# Substitutions in a minibinder against basic phospholipase A2 10

Target, basic phospholipase A2 10: SLLQFNKMIKFETRKSGVPFYAAYGCYCGWGGRRPKDPTDRCCFVHDCCYGKLTKCNTKWDIYSYSLKSGYITCGKGTWCKEQICECDRVAAECLRRSLNTYKNEYMFYPDSRCRGPPEYTC

Starting binder: NEEMTEEEIEELIEFKEGISELFRELRRDVSGEMARRIEEALRNGNERDLDRVLEELIEVAKRRAERR

Computed backbone of the complex, before any changes:
Amino acid sequence: SLLQFNKMIKFETRKSGVPFYAAYGCYCGWGGRRPKDPTDRCCFVHDCCYGKLTKCNTKWDIYSYSLKSGYITCGKGTWCKEQICECDRVAAECLRRSLNTYKNEYMFYPDSRCRGPPEYTC
Amino acid sequence: NEEMTEEEIEELIEFKEGISELFRELRRDVSGEMARRIEEALRNGNERDLDRVLEELIEVAKRRAERR
């Protein structure tokens, strides 16, 4: 679920998903038209990952996971639970790798700066 | 029947703490009516209530960012 994802993000980055990634750039939180930076691209890919799971309750389904020394594992469950957890794990790890370019000024990025033709497709 | 595990409780608390931090930052930008809804969600809200008020707070933050 979204709450589990929030915890994964803090585990990987030491920044809680809310508020640091809930409205970052054009894709983190609410989808946009073009990713601004590596962090925003992680969110774009995550949006795409959820978008492939059209039969799943991606926001609220509760999956099994653990936070071990330095890494996240996804546990067994229904197909949807396992896929959602994988989307979340990959995104959290991506956000960790992208920390070196994180910009506080993008944390609450105005929607007006996200307009224009889509640059990427899933 | 809706028993939460200790882990689920911790996840909810962490989510509430993030929302509370954001609300504190935006306190001057929210109406009294919105503030009451956020406070109620933080006290008694489930995850869906909390997500709803988070979305409202995000919109406030983005509007403030537009003005800067």

All structures and binding outcomes described here were computed, not measured experimentally.

## Variant 1

Binder glutamate 11 was changed to aspartate, glutamate 21 to methionine, isoleucine 38 to threonine and glutamate 66 to alanine. Predicted affinity was essentially unchanged, and the starting binder remained the parent sequence.

In helix 1, Glu11 had lain against target Leu3, Gln4 and Lys7 and hydrogen-bonded to Tyr65. The shorter Asp11 kept Leu3 and formed a salt bridge with Lys7. Met21 reached target Phe20 as well as Pro19, Ala66 lost a hydrogen bond to target Ser112, and position 38 stayed outside the interface. Gains and losses may have cancelled.

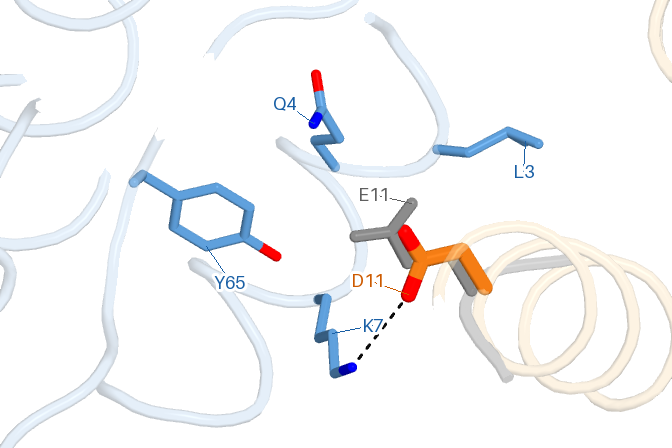
Glutamate 11 to aspartate, with the old side chain in gray, the new in orange, and target Leu3, Gln4, Lys7 and Tyr65 in blue. In every panel, a dashed line is a polar contact in that particular model; some don't hold up in repeat predictions, and the text doesn't count them.

## Variant 2

The substitutions glutamate 8 to phenylalanine and alanine 65 to lysine increased predicted affinity, and this variant became the parent sequence.

Glu8 had only grazed target Ile62, whereas Phe8 rested on the hydrophobic target Leu3. In helix 3, Lys65 kept alanine's contact with target Pro110, hydrogen-bonded to the backbone of target Glu105 and Met107, and made a backbone hydrogen bond to target Arg113. Lysine's long, amine-tipped chain suits exposed carbonyls. Binder Lys62 also gained target Phe108. Either substitution could account for the improvement.

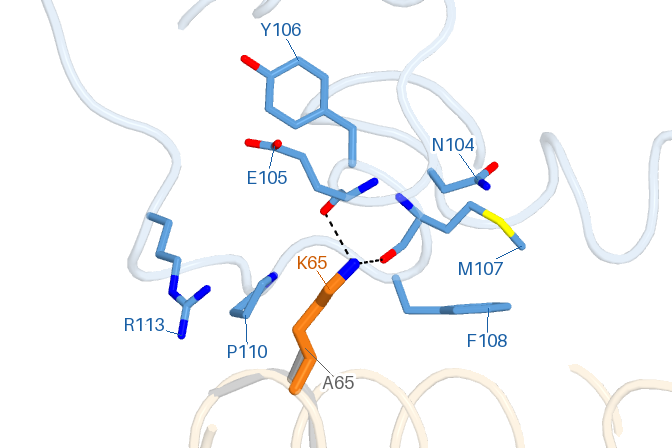
Alanine 65 to lysine, with target Glu105, Met107, Pro110 and Arg113.

## Variant 3

Changing arginine 48 to tryptophan and alanine 61 to methionine decreased predicted affinity. Both helix 3 positions kept their target partners, Trp60 and Phe108 respectively, and binder Glu55 gained target Trp30. The larger side chains found no new partners, but the contacts did not explain the decrease.

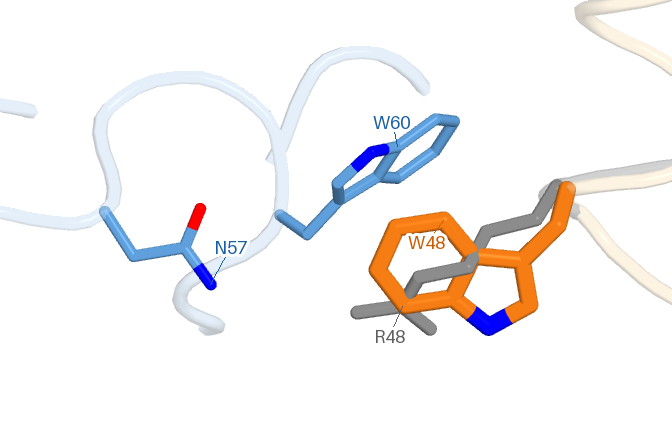
Arginine 48 to tryptophan, beside target Asn57 and Trp60.

## Variant 4

Arginine 48 to leucine, paired with aspartate 51 to methionine, produced a large decrease in predicted affinity. Leu48 still touched target Trp60. Met51 lay against target Leu3 and Trp60 but, being neutral, could not reproduce aspartate's salt bridge with target Lys59. Losing that charge pair was a plausible cause, although contacts also shifted elsewhere, including binder Glu47 leaving target Trp60.

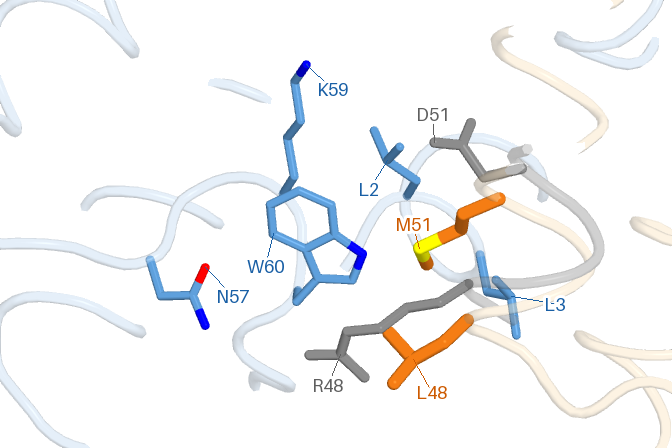
Aspartate 51 to methionine and arginine 48 to leucine, with target Leu3, Lys59 and Trp60.

## Variant 5

This variant combined glutamate 11 to methionine, isoleucine 19 to tryptophan, glutamate 21 to tryptophan and aspartate 51 to tyrosine. Predicted affinity decreased sharply.

Trp19 and Trp21 met target Val18 and Pro19 respectively, and Tyr51 touched target Leu2 and Trp60. However, Met11 lost target Lys7 and Tyr65, and the salt bridges from binder positions 51 and 55 to target Lys59 disappeared. Added hydrophobic surface apparently did not compensate for these polar interactions.

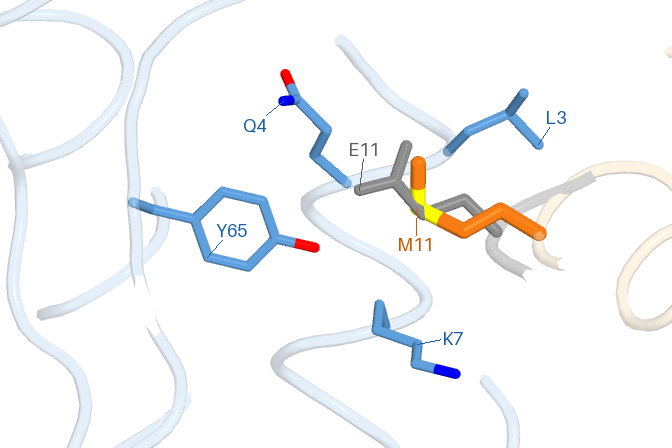
Glutamate 11 to methionine, among target Leu3, Gln4, Lys7 and Tyr65.

## Variant 6

With leucine 12 changed to phenylalanine and lysine 62 to asparagine, predicted affinity decreased greatly. Phe12 simply inherited leucine's contact with target Leu3. Lys62 had leaned on target Phe108 and formed a salt bridge with Asp111, whereas the short, neutral Asn62 only brushed target Tyr109, Pro110 and Asp111. Binder Glu66 also lost target Pro110. Position 62 therefore seemed the likelier cause.

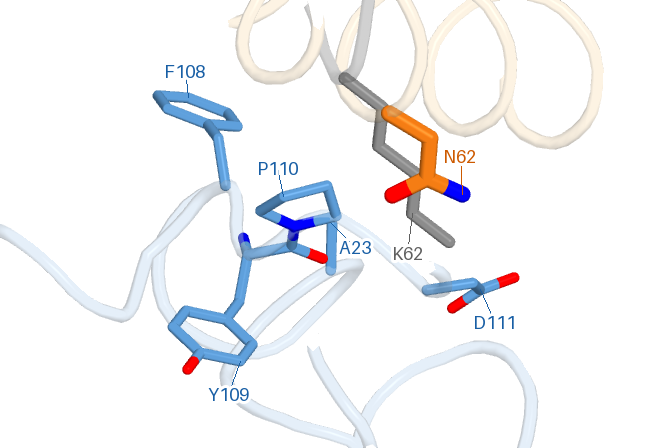
Lysine 62 to asparagine, near target Phe108, Tyr109, Pro110 and Asp111.

## Variant 7

Asparagine 44 to arginine, glutamate 47 to proline, lysine 65 to alanine and glutamate 66 to alanine together decreased predicted affinity.

Position 44 remained clear of the target, and Pro47 retained target Leu3 and Trp60. The alanines gave up hydrogen bonds to target Glu105, Met107, Ser112 and Arg113, and binder Lys62 lost target Phe108. Because Ala66 had been tolerated in variant 1, removing Lys65 probably mattered more.

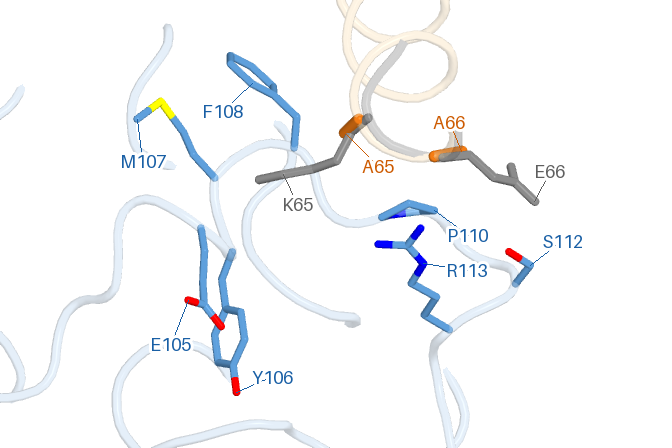
Lysine 65 and glutamate 66 to alanine, with target Glu105, Met107, Ser112 and Arg113.

## Variant 8

Leucine 12 was changed to glutamate and glutamate 66 to isoleucine, and predicted affinity decreased. The charged Glu12 scarcely reached target Leu3, which leucine had covered. Ile66 lost both the contact with target Pro110 and the hydrogen bond to Ser112. Binder Lys62, although unchanged, also let go of target Phe108 and Asp111, so part of the cost may have been indirect.

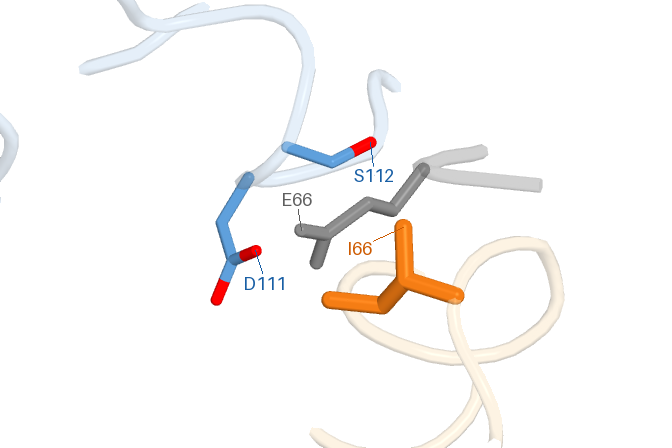
Glutamate 66 to isoleucine near target Asp111 and Ser112, with the old binder superimposed on the new pose.

## Variant 9

The substitutions were threonine 5 to serine, phenylalanine 15 to leucine, glutamate 47 to leucine and lysine 65 to glutamate. A large decrease in predicted affinity followed.

Phe15 had spanned target Leu3, Asn6 and Val18, but the smaller Leu15 reached only Leu3. Glu65 kept target Pro110 without lysine's hydrogen bonds, as expected of a carboxylate, which cannot donate to backbone carbonyls. Both losses could have contributed. Position 5 stayed off the interface, and position 47 kept its partners.

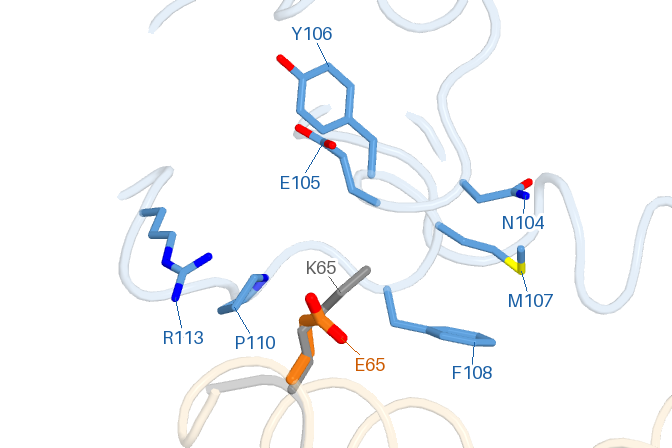
Lysine 65 to glutamate, beside target Glu105, Met107, Pro110 and Arg113.

## Variant 10

Combining glutamate 11 to aspartate with glutamate 21 to leucine strongly decreased predicted affinity. Asp11 again traded target Gln4 and Tyr65 for a salt bridge with Lys7. Leu21 lost target Pro19, and the distant binder Lys65 lost target Met107 and Pro110. Asp11 had been tolerated in variant 1, which suggested that Leu21 or the different sequence background was important here.

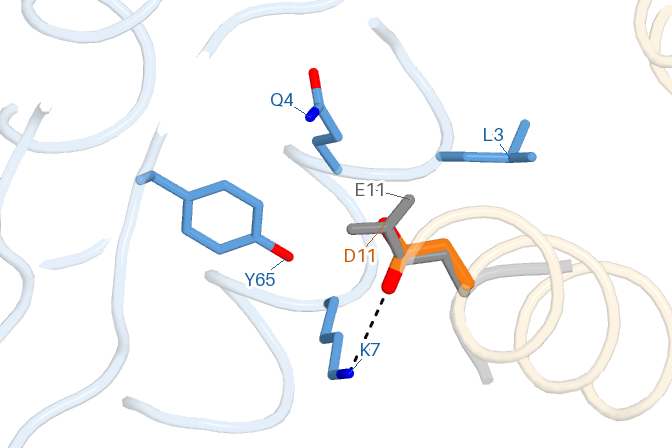
Glutamate 11 to aspartate, with target Leu3, Gln4, Lys7 and Tyr65.

## Variant 11

Glutamate 7 to glutamine, glutamate 14 to leucine, leucine 22 to isoleucine and glutamate 55 to lysine were introduced together. Predicted affinity increased, and all four entered the parent sequence.

Glu14 had touched only target Lys7, whereas Leu14 also reached Asn6 and Lys10, plausibly using the hydrocarbon stems of the lysines. Ile22 contacted target Pro19 in addition to Phe108, and position 7 remained marginal. Lys55 replaced a salt bridge to target Lys59 with a nearby like charge, so the broader helix 1 packing may have outweighed an electrostatic cost. No substitution was tested alone.

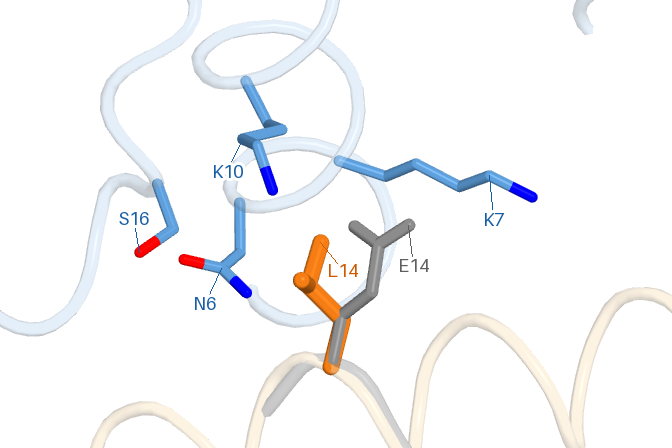
Glutamate 14 to leucine, among target Asn6, Lys7, Lys10 and Ser16.

## Variant 12

Changing phenylalanine 8 to glutamine and lysine 16 to methionine caused a steep decrease in predicted affinity. The polar Gln8 left target Leu3 and merely skimmed Ile62, while binder Leu14, Glu47 and Arg48 lost target Asn6, Leu3 and Trp60 respectively. Position 16 had no stable target contact in either form, which pointed to the missing aromatic ring, though an indirect effect of Met16 remained possible.

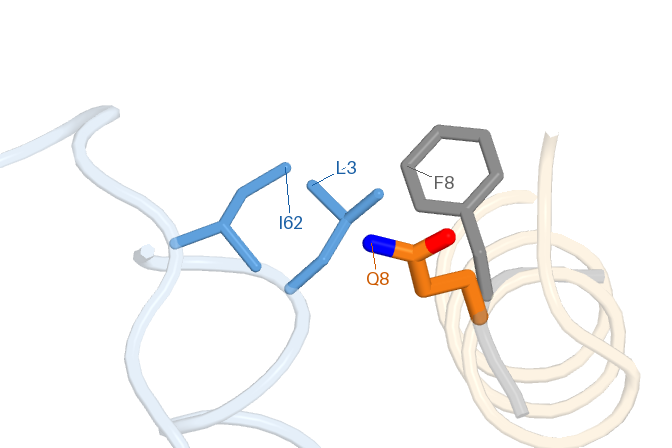
Phenylalanine 8 to glutamine, near target Leu3 and Ile62.

## Variant 13

This variant carried leucine 14 to tryptophan, lysine 55 to methionine, lysine 62 to valine and glutamate 66 to tyrosine. Predicted affinity decreased greatly.

The binder could not be placed reliably, so its new contacts were unknown. Valine could not have kept the salt bridge from Lys62 to target Asp111, and tryptophan might have crowded target Asn6, Lys7 and Lys10, but neither explanation could be confirmed.

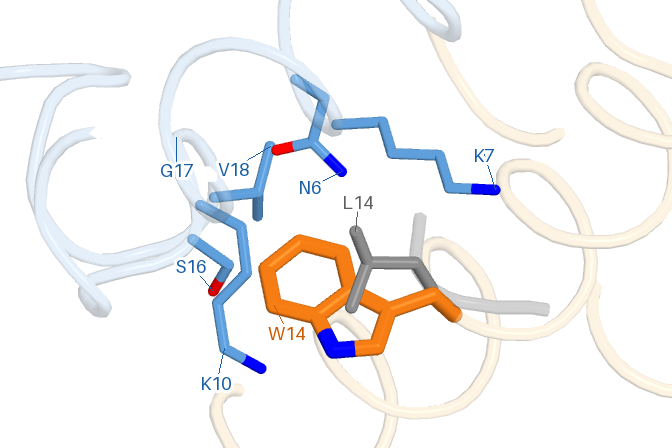
Leucine 14 to tryptophan near target Asn6, Lys7 and Lys10, with the variant superimposed on the earlier design's pose.

## Variant 14

Glutamine 7 to glutamate, valine 30 to alanine, glycine 32 to proline and lysine 65 to arginine sharply decreased predicted affinity.

Arg65 preserved the hydrogen bonds to the backbone of target Glu105 and Met107 and gained Phe108, but lost the bond to Arg113. Binder Leu14 and Glu21 lost target Asn6 and Pro19 respectively. These shifts did not clearly explain so large an effect. The other new residues made no lasting target contact, though Ala30 in a loop or Pro32 in helix 2 might have disturbed the fold.

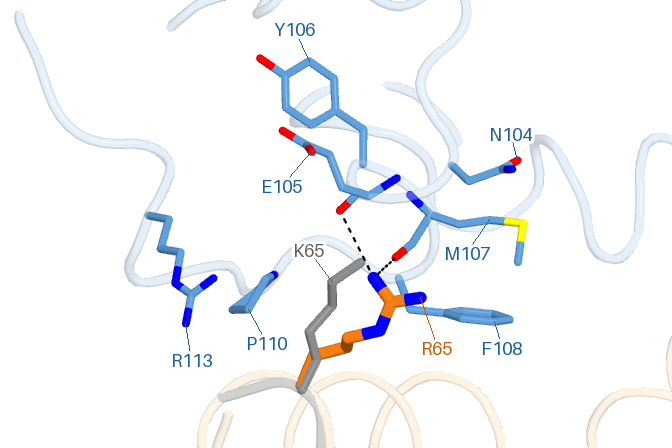
Lysine 65 to arginine, with target Glu105, Met107, Phe108 and Arg113.

## Variant 15

Glutamine 7 was changed to leucine, isoleucine 22 to tyrosine, arginine 48 to leucine and aspartate 51 to tryptophan. The decrease in predicted affinity was large.

Leu7 lay off the interface, Tyr22 kept isoleucine's partners, and Leu48 lost target Trp60. Trp51 spread over target Leu2, Leu3 and Trp60 without the Lys59 salt bridge, while binder Phe8 and Leu12 came away from target Leu3. As in variants 4 and 5, a bulky neutral residue seemed a poor replacement for Asp51.

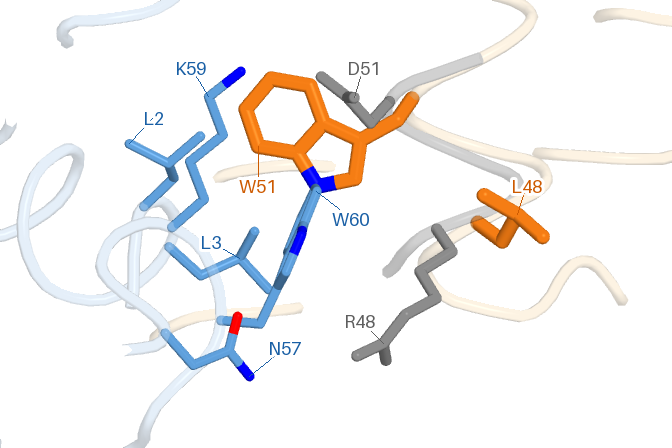
Aspartate 51 to tryptophan and arginine 48 to leucine, with target Leu2, Leu3, Lys59 and Trp60.

## Variant 16

Glutamate 6 to proline and arginine 43 to alanine left predicted affinity about level, and the parent sequence was retained. Neither position engaged the target consistently before or after substitution, in keeping with the neutral result.

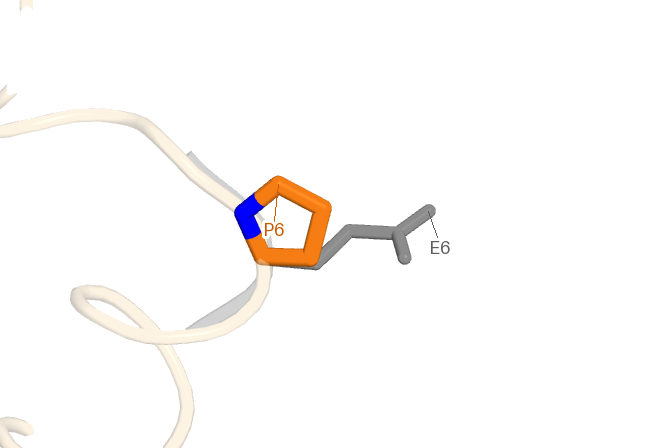
Glutamate 6 to proline, with no target residue near enough to be drawn.

## Variant 17

When glycine 18 was changed to alanine and isoleucine 19 to leucine, predicted affinity decreased steeply. Ala18 pressed against target Val18, which glycine had hardly touched, while position 19 remained peripheral. Binder Leu14 and Phe15 lost target Asn6, and binder Glu21 lost target Pro19. The added methyl group may have wedged helix 1 away from a closely fitting surface.

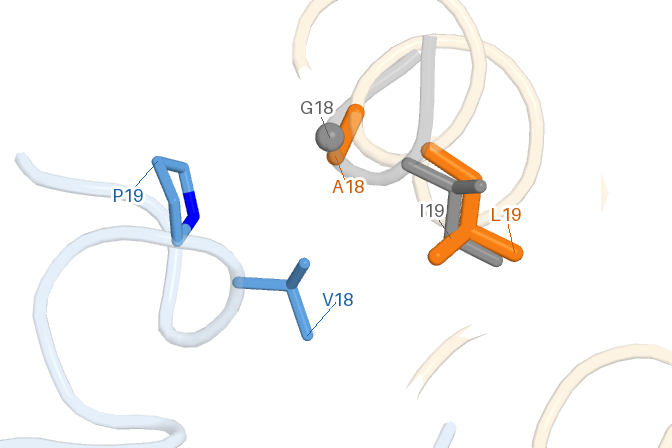
Glycine 18 to alanine and isoleucine 19 to leucine, beside target Val18 and Pro19.

## Final design and target preferences

Variant 11 was the best design, with a confidently modelled interface and a large increase in predicted affinity over the start. It carried Phe8 and Lys65 from variant 2, together with Gln7, Leu14, Ile22 and Lys55.

Final binder: NEEMTEQFIEELILFKEGISEIFRELRRDVSGEMARRIEEALRNGNERDLDRVLKELIEVAKRRKERR

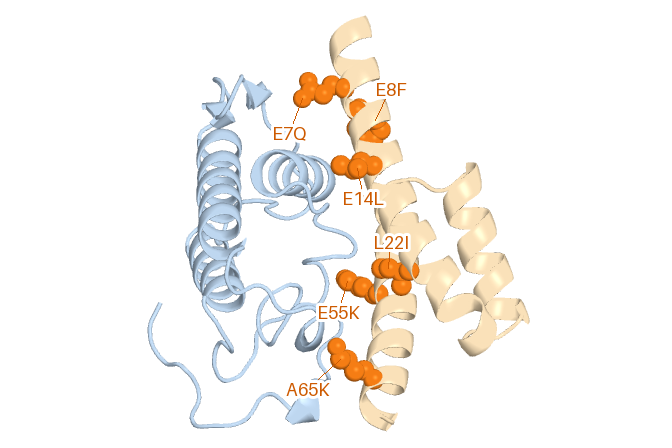
The final complex, with the target in pale blue, the binder in pale orange and side chains differing from the start as orange spheres.

Because substitutions always came in groups, preferences at single positions were inferred. On helix 1, the predictions favored hydrophobic Phe8, Leu12 and Phe15 around target Leu3, leucine at 14 against target Lys7 and Lys10, and an aliphatic residue at 22 touching target Pro19 and Phe108. Glycine at 18 appeared to leave room for target Val18. On helix 3, they favored specific polar partners: Asp51 for target Lys59, Lys62 for target Asp111, and Lys65 for the backbone of target Glu105 and Met107. The salt bridge from binder position 55 was dispensable.

The predictions argued against bulky neutral residues at binder position 51, short neutral ones at 62, replacement of Lys65, polar residues at 8 or 12, and added bulk at 18.